The target is a bacterial DUF4440 domain-containing protein, or possibly one domain of it. The site considered here is made mostly of strands, with a few adjoining loops.

Target sequence: MNTSDLELAIAKEEKLLEAMQTNNIELLDRLLHDELLFHTPDGQTVTKAMDLNNYRSGHVNWRTLTPSDRMIHQIGDNIIVAVTVEIQGNYFGQEINGKFRYLRVWKQFHDDWKVIAGSVVVISST

The binder is an antibody Fv, which starts as: VH: EVQLVQSGAEVKKPGASVKVSCKASGYTFTIHTIHWVRQAPGQGLEWIGGINPGNGTAYYRRKFQGRVTMTADTSTSTVYMELSSLRSEDTAVYYCARVTEVVYGSGNGLAYWGQGTLVTVSS VL: DVQVTQSPSSLSASVGDRVTITCRSSQSSKNLFGIDLLSWYLHKPGKAPQLLIYDASSRASGVPDRFSGSGSGTDFTLTISSLQPEDFATYYCLQLYNAVWTFGQGTKVEIK

Backbone model:
Amino acid sequence: MNTSDLELAIAKEEKLLEAMQTNNIELLDRLLHDELLFHTPDGQTVTKAMDLNNYRSGHVNWRTLTPSDRMIHQIGDNIIVAVTVEIQGNYFGQEINGKFRYLRVWKQFHDDWKVIAGSVVVISST
Amino acid sequence: EVQLVQSGAEVKKPGASVKVSCKASGYTFTIHTIHWVRQAPGQGLEWIGGINPGNGTAYYRRKFQGRVTMTADTSTSTVYMELSSLRSEDTAVYYCARVTEVVYGSGNGLAYWGQGTLVTVSS
Amino acid sequence: DVQVTQSPSSLSASVGDRVTITCRSSQSSKNLFGIDLLSWYLHKPGKAPQLLIYDASSRASGVPDRFSGSGSGTDFTLTISSLQPEDFATYYCLQLYNAVWTFGQGTKVEIK
């Protein structure tokens, strides 16, 4: 992976976290591919439409999202990102305070990069 | 130490409104939802709704939608619950409450409670 | 709306008895971590409710170990292994589902 592609991947990852943290539906819609599939920690599959509806509900509040331990591999037109995110927030009335390990696949579509797949697991210290 | 301190008792006529306050201290106000729970005489506990002070989102039990409004003032670390079109059956003790500290998705119980505010609705 | 039903509505028991209270919900309420969003409370007249059990089975800080919670999905149980005089109270379960919190109707425990 060349340096400019690595810098672009990090910038896209930061924009995604910003969009999540600020409930920026327009930016999320731009960053997520229409055919996205994402696995939640409880094993459910979430589509882009479902994910955007969750953010539109106003019941998703990621107050802080702190990334660490990022690994980035490029495979052709795809960038694979593994990252730990420490989250404080509220999700549909449930308080969240924990660490999550995300795996995301970004794919290039002309001049745009979009998330096409992802999953997250919970990292527990107990 | 987390504390929730509520405004004093209120006496109201049917058809009026009441606004109860809950001042929070001992934690970062914007990171936890404040919930409102009431108990009418001889009745069980009833959840009214909650407000997320971080983004101002409030959610209410359907029974109260249209009559209840919850707001938060971050400058004073205070939430308010306003209940309108009061009836005699709204006579109750009203509590504010907050969840315990959540760790890794665990800890979802209402551990911190205000002292309660008696609202009496009588002709 | 979610329906949350406790059983029994009331009971009388002696000090030292084992007491079991059940809570049944019309909806399963697991969170993103697979944790059941069901809690149990003790409520005495003139006092705020007291959290006993959170996440179906976790004992809150300072709660005696005679209190235990069990169950999963839609069916939950609070057990008091050896009833004490201070356990006279009304007990409530509380479920969080889709941003809405719903109490059971309560169980009054009277000491003989």

Every structure and outcome described here comes from computational prediction, and none has been measured. Binder residues carry H: for the heavy chain or L: for the light chain, and target residues have no prefix. Numbering runs sequentially along each chain rather than following an antibody scheme. The starting design is the current lead as the trials begin.

Trial 1 makes the replacement H:N52->H in CDR-H2, where the asparagine only grazes N61 and N90. The variant underperforms the current lead in silico and is dropped. The model cannot place it reliably, so the idea that the ring needs too much room remains a guess.

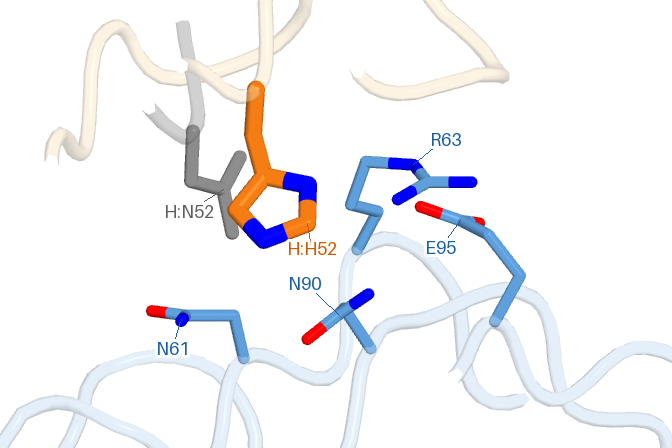
H:N52->H is shown with the old side chain gray, the new one orange, and target residues N61, R63, N90 and E95 blue. The close-ups each come from a single predicted structure, whose polar contacts are dashed; the text counts only contacts that most of the models share.

Trial 2 tests H:G105->V in CDR-H3, at a glycine whose backbone hydrogen-bonds to Q94. This is predicted to strengthen binding, and the variant becomes the current lead. Valine keeps the bond and reaches F100, while L:F33 gains contact with P41. The benefit probably comes from setting a nonpolar side chain against an aromatic ring.

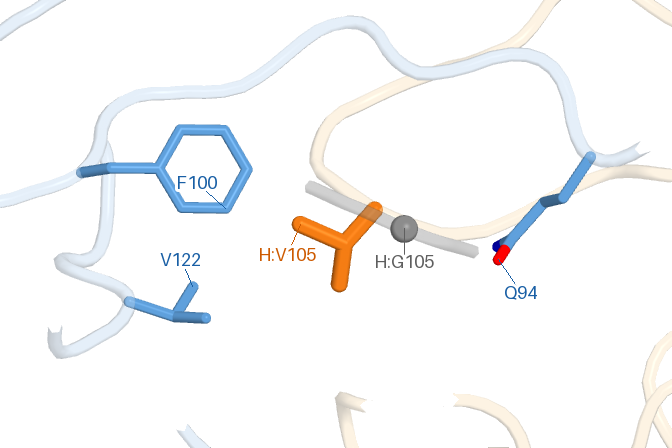
H:G105->V appears with Q94, F100 and V122.

In trial 3, H:T33->Y alters a CDR-H1 residue that hydrogen-bonds to E95 through its backbone. Predicted binding is about unchanged, so threonine stays. Tyrosine retains that bond, leans on N90 and hydrogen-bonds to N61, but H:N55 loses its own bond to N61. The gains and the loss may cancel.

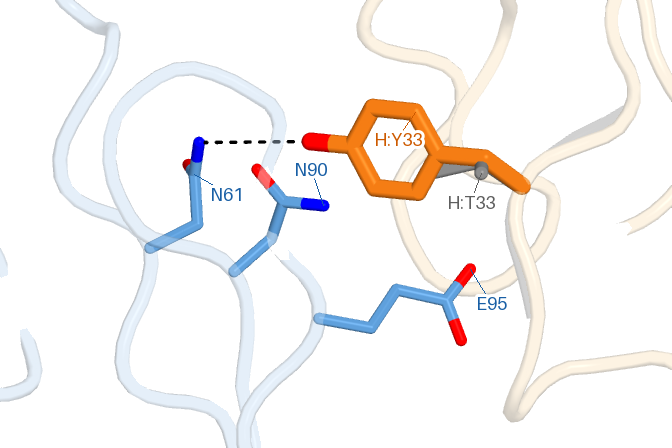
H:T33->Y is drawn beside N61, N90 and E95.

Trial 4 turns to CDR-L3 with L:L96->S, where leucine rests against G93 and Q94. By the model, the variant is far less likely to bind. No dependable binding arrangement emerges. Small, polar serine presumably cannot cover the surface that leucine does.

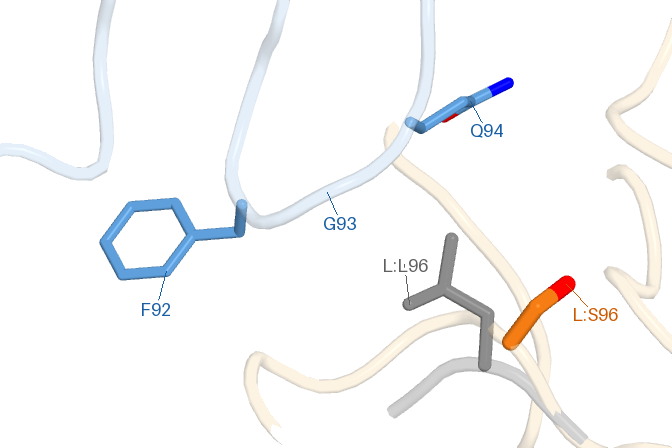
L:L96->S is overlaid on the earlier design's pose, with F92, G93 and Q94.

Trial 5, L:L96->H, replaces the same leucine over G93 and Q94. It underperforms the current lead in silico. Histidine still touches both residues and adds a hydrogen bond to the F92 backbone. Elsewhere, H:Y59 gains contact with G93, but H:N55 loses its bond to N61 and L:A99 its contact with H59. The flat, polar ring may fill the space at the cost of shifting the interface.

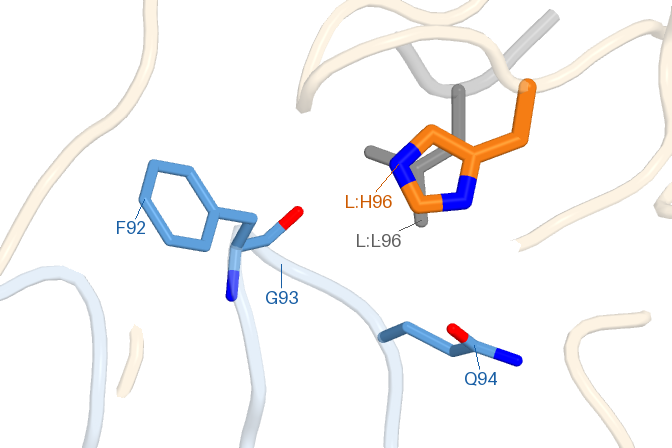
L:L96->H is shown with F92, G93 and Q94.

Trial 6 varies the contact with G93 and Q94 through L:L96->T. The replacement is predicted to weaken binding greatly, and leucine is kept. The modelled complex is too uncertain to read. Threonine is branched but shorter and more polar than leucine, which suggests that nonpolar reach matters here.

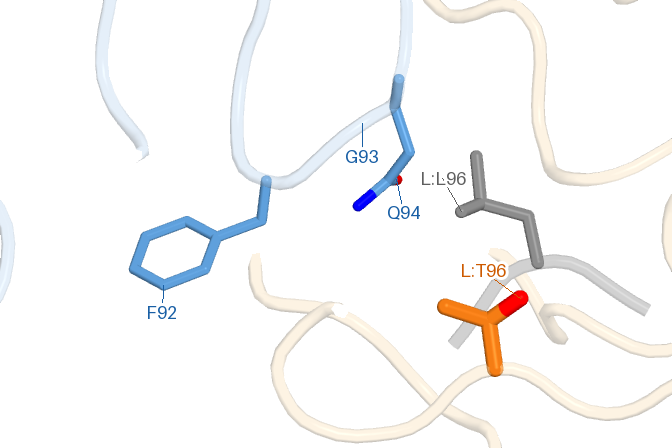
L:L96->T appears beside F92, G93 and Q94.

Trial 7 makes H:V99->A in CDR-H3, where valine lies against E95. The variant underperforms badly in silico. It has no reliable placement on the target, perhaps because removing two methyl groups leaves a gap beside E95 or loosens the loop's base.

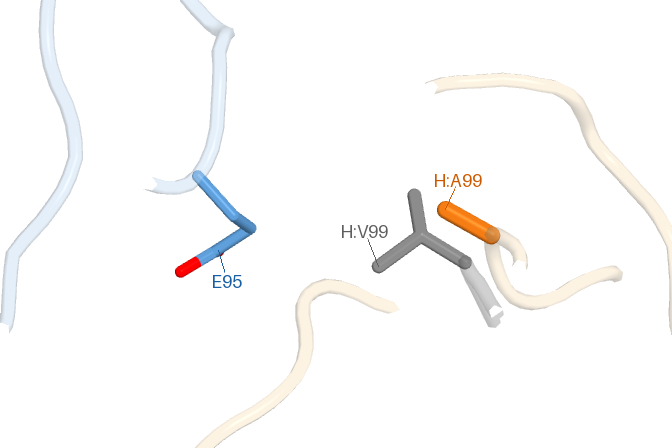
H:V99->A is drawn with E95.

In trial 8, L:L37->Y changes a CDR-L1 leucine that contacts Q94. The model rates this variant less likely to bind than the current lead. Tyrosine both touches and hydrogen-bonds to Q94, and L:F33 now meets Q94 too. These contacts do not explain the decline, although the larger ring may crowd its neighbors.

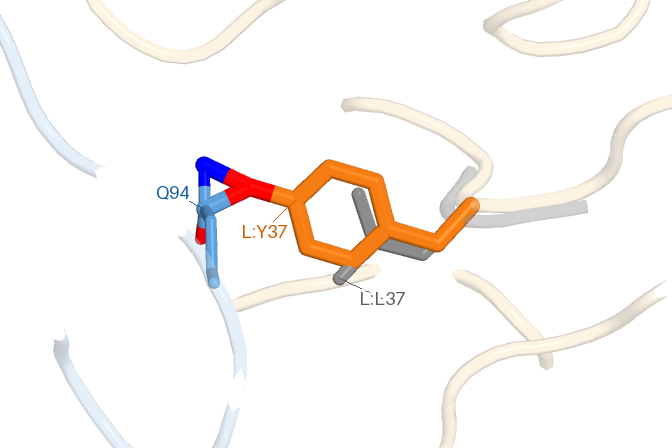
L:L37->Y is shown next to Q94.

Trial 9 returns to the valine against E95 with H:V99->H. Binding is predicted to weaken, so valine remains. Histidine still meets E95, and new hydrogen bonds join the H:I31 backbone to R63 and H:Y104 to the S125 backbone. However, H:H32 loses both its packing and its hydrogen bond with E95, suggesting that the ring disturbs a useful neighbor.

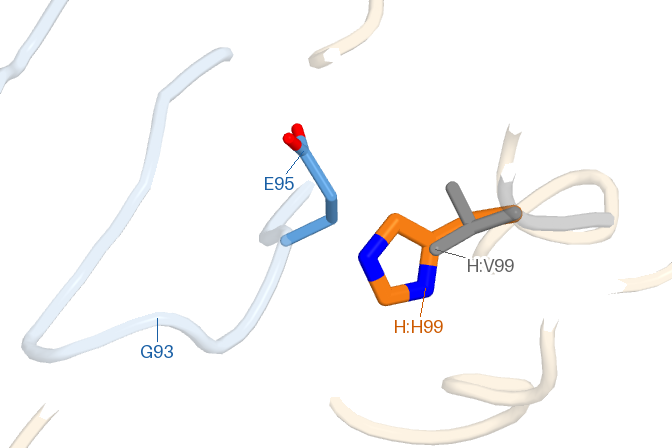
H:V99->H appears with G93 and E95.

Trial 10 tests H:Y104->N in CDR-H3, where the tyrosine and N97 share a hydrogen bond between their backbones. The variant outperforms the current lead in silico and takes its place. Asparagine preserves that bond, adds one to the K99 backbone and touches V122, while L:F33 gains Q94. A compact polar side chain may fit along this strand more easily than a large ring.

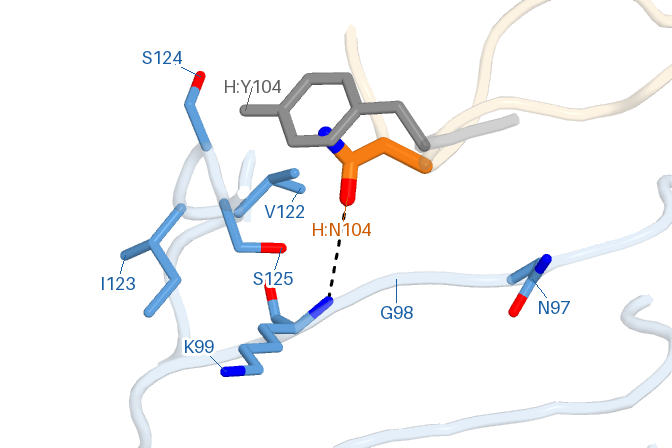
H:Y104->N is drawn with N97, G98, K99 and V122 through S125.

Trial 11, H:N108->W, replaces a CDR-H3 asparagine that sits against Q94 and hydrogen-bonds to the E95 backbone. The variant is much less likely to bind, by the model, and is discarded. Its position on the target is unresolved. Tryptophan is probably too bulky here and unable to reproduce the bond.

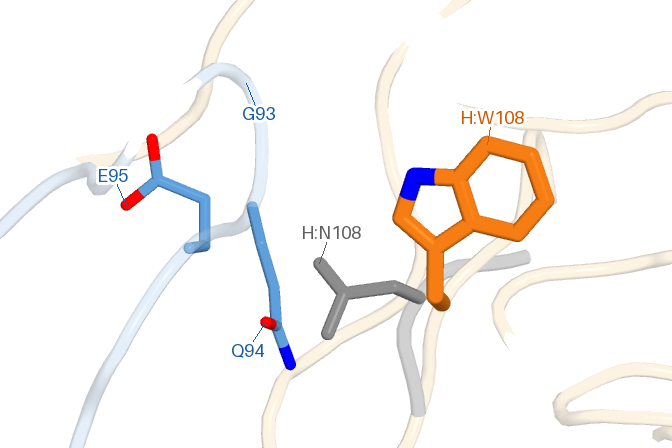
H:N108->W is shown with G93, Q94 and E95.

Trial 12 makes L:L32->I in CDR-L1, where leucine touches T40, P41 and Y91 and bonds backbone to backbone with D42. The replacement is predicted to strengthen binding and joins the current lead. Isoleucine keeps T40, Y91 and the D42 bond but gives up P41, and H:N104 loses its bond to K99. The contacts leave this gain unexplained.

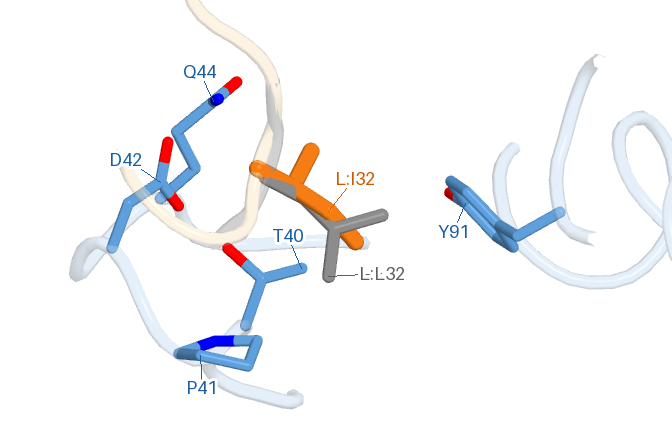
L:L32->I appears among T40, P41, D42, Q44 and Y91.

In trial 13, H:N104->Y puts tyrosine back where asparagine now holds only the backbone bond to N97. This underperforms in silico, and asparagine stays. Tyrosine keeps the bond and spreads over G98, I123 and S124, but L:F33 loses Y91. In both comparisons at this position, L:F33 makes an extra contact when asparagine is present, so the effect may be indirect.

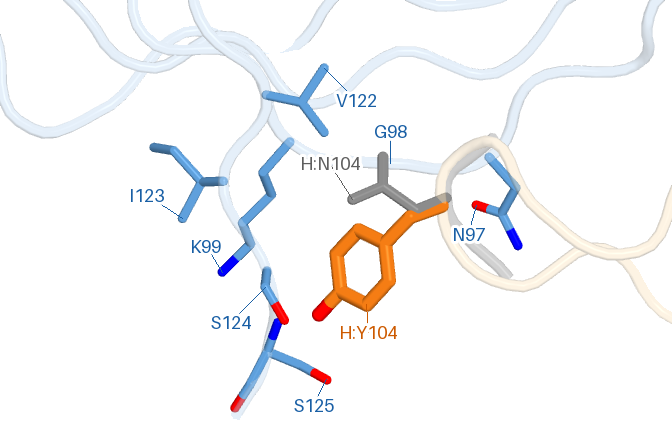
H:N104->Y is shown with N97, G98, K99 and V122 through S125.

Trial 14 tests H:T30->G in CDR-H1, at a threonine that merely brushes R63. The variant performs about as well as the current lead in silico and is not adopted. Glycine makes no lasting target contact, and L:F33 loses V122. The threonine seems to contribute little.

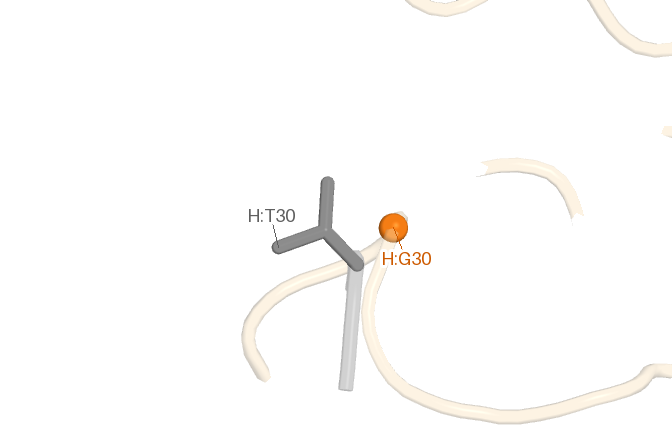
H:T30->G is shown with no target residue near enough to draw.

Trial 15, L:L37->V, shortens the leucine that meets Q94. Predicted binding hardly changes, and leucine is retained. Valine only just reaches Q94, and L:F33 again loses V122. Given the tyrosine result, this position appears to tolerate a smaller side chain better than a larger one.

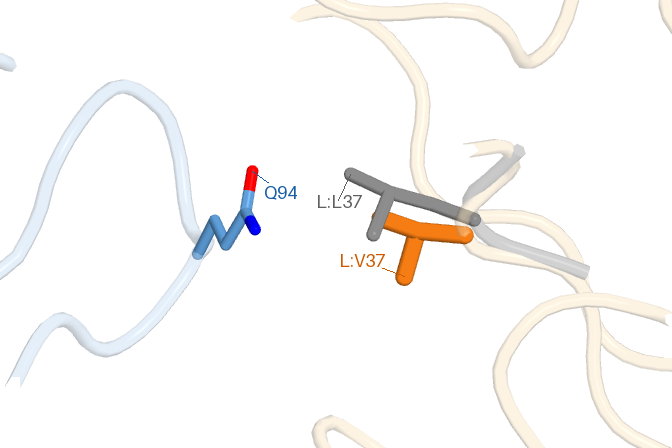
L:L37->V is drawn beside Q94.

Trial 16 makes H:V103->H in CDR-H3, where valine lightly touches N97 and S125. By the model, the variant is about equally likely to bind, and the current lead stands. Histidine only skims N97, while L:F33 loses V122. Neither side chain seems engaged enough to matter.

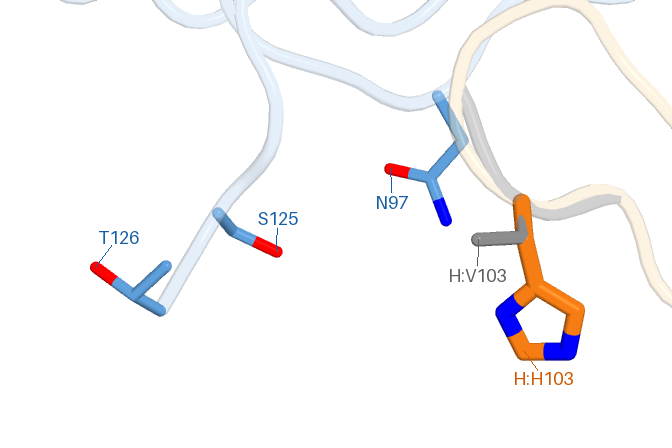
H:V103->H appears with N97, S125 and T126.

In trial 17, H:I31->Q replaces a CDR-H1 isoleucine that lies against R63 and hydrogen-bonds to it through the backbone. The result in silico is roughly a tie, so isoleucine stays. Glutamine makes only faint contact with R63, Q88 and E95, which suggests that close contact with R63 is dispensable.

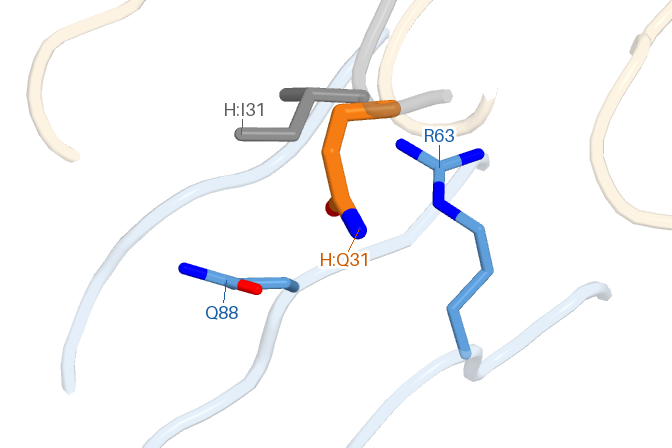
H:I31->Q is shown with R63 and Q88.

The best design overall is the one from trial 12, carrying H:G105->V/H:Y104->N/L:L32->I. By the model, it is far more likely to bind than the start, and its interface is predicted with confidence.

Final design: VH: EVQLVQSGAEVKKPGASVKVSCKASGYTFTIHTIHWVRQAPGQGLEWIGGINPGNGTAYYRRKFQGRVTMTADTSTSTVYMELSSLRSEDTAVYYCARVTEVVNVSGNGLAYWGQGTLVTVSS VL: DVQVTQSPSSLSASVGDRVTITCRSSQSSKNIFGIDLLSWYLHKPGKAPQLLIYDASSRASGVPDRFSGSGSGTDFTLTISSLQPEDFATYYCLQLYNAVWTFGQGTKVEIK

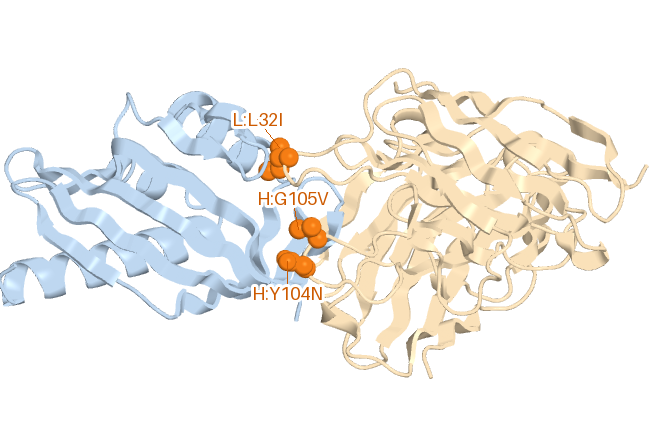
The whole final complex is shown with the target pale blue, the binder pale orange, and the side chains that differ from the start as orange spheres.

The predictions favor a binder that grips the target from F92 to N97 with hydrogen bonds involving the backbone and with closely fitted side chains. Among the residues tried, that means leucine at L:96 over G93 and Q94, valine at H:99 against E95, and asparagine at H:108 reaching the E95 backbone. Around this core, they favor valine at H:105 against I96 and F100, compact asparagine at H:104, and isoleucine at L:32 against T40 and Y91. The aromatic L:F33 covers a broad, largely nonpolar patch, although it is never varied.

The peripheral replacements at H:30, H:31 and H:103 make little predicted difference. The predictions argue against shrinking L:96 or H:99, putting histidine at either, or placing rings at H:52, H:104, H:108 or L:37. They also warn against judging a replacement by an added hydrogen bond alone, since several variants gain one and still underperform in silico.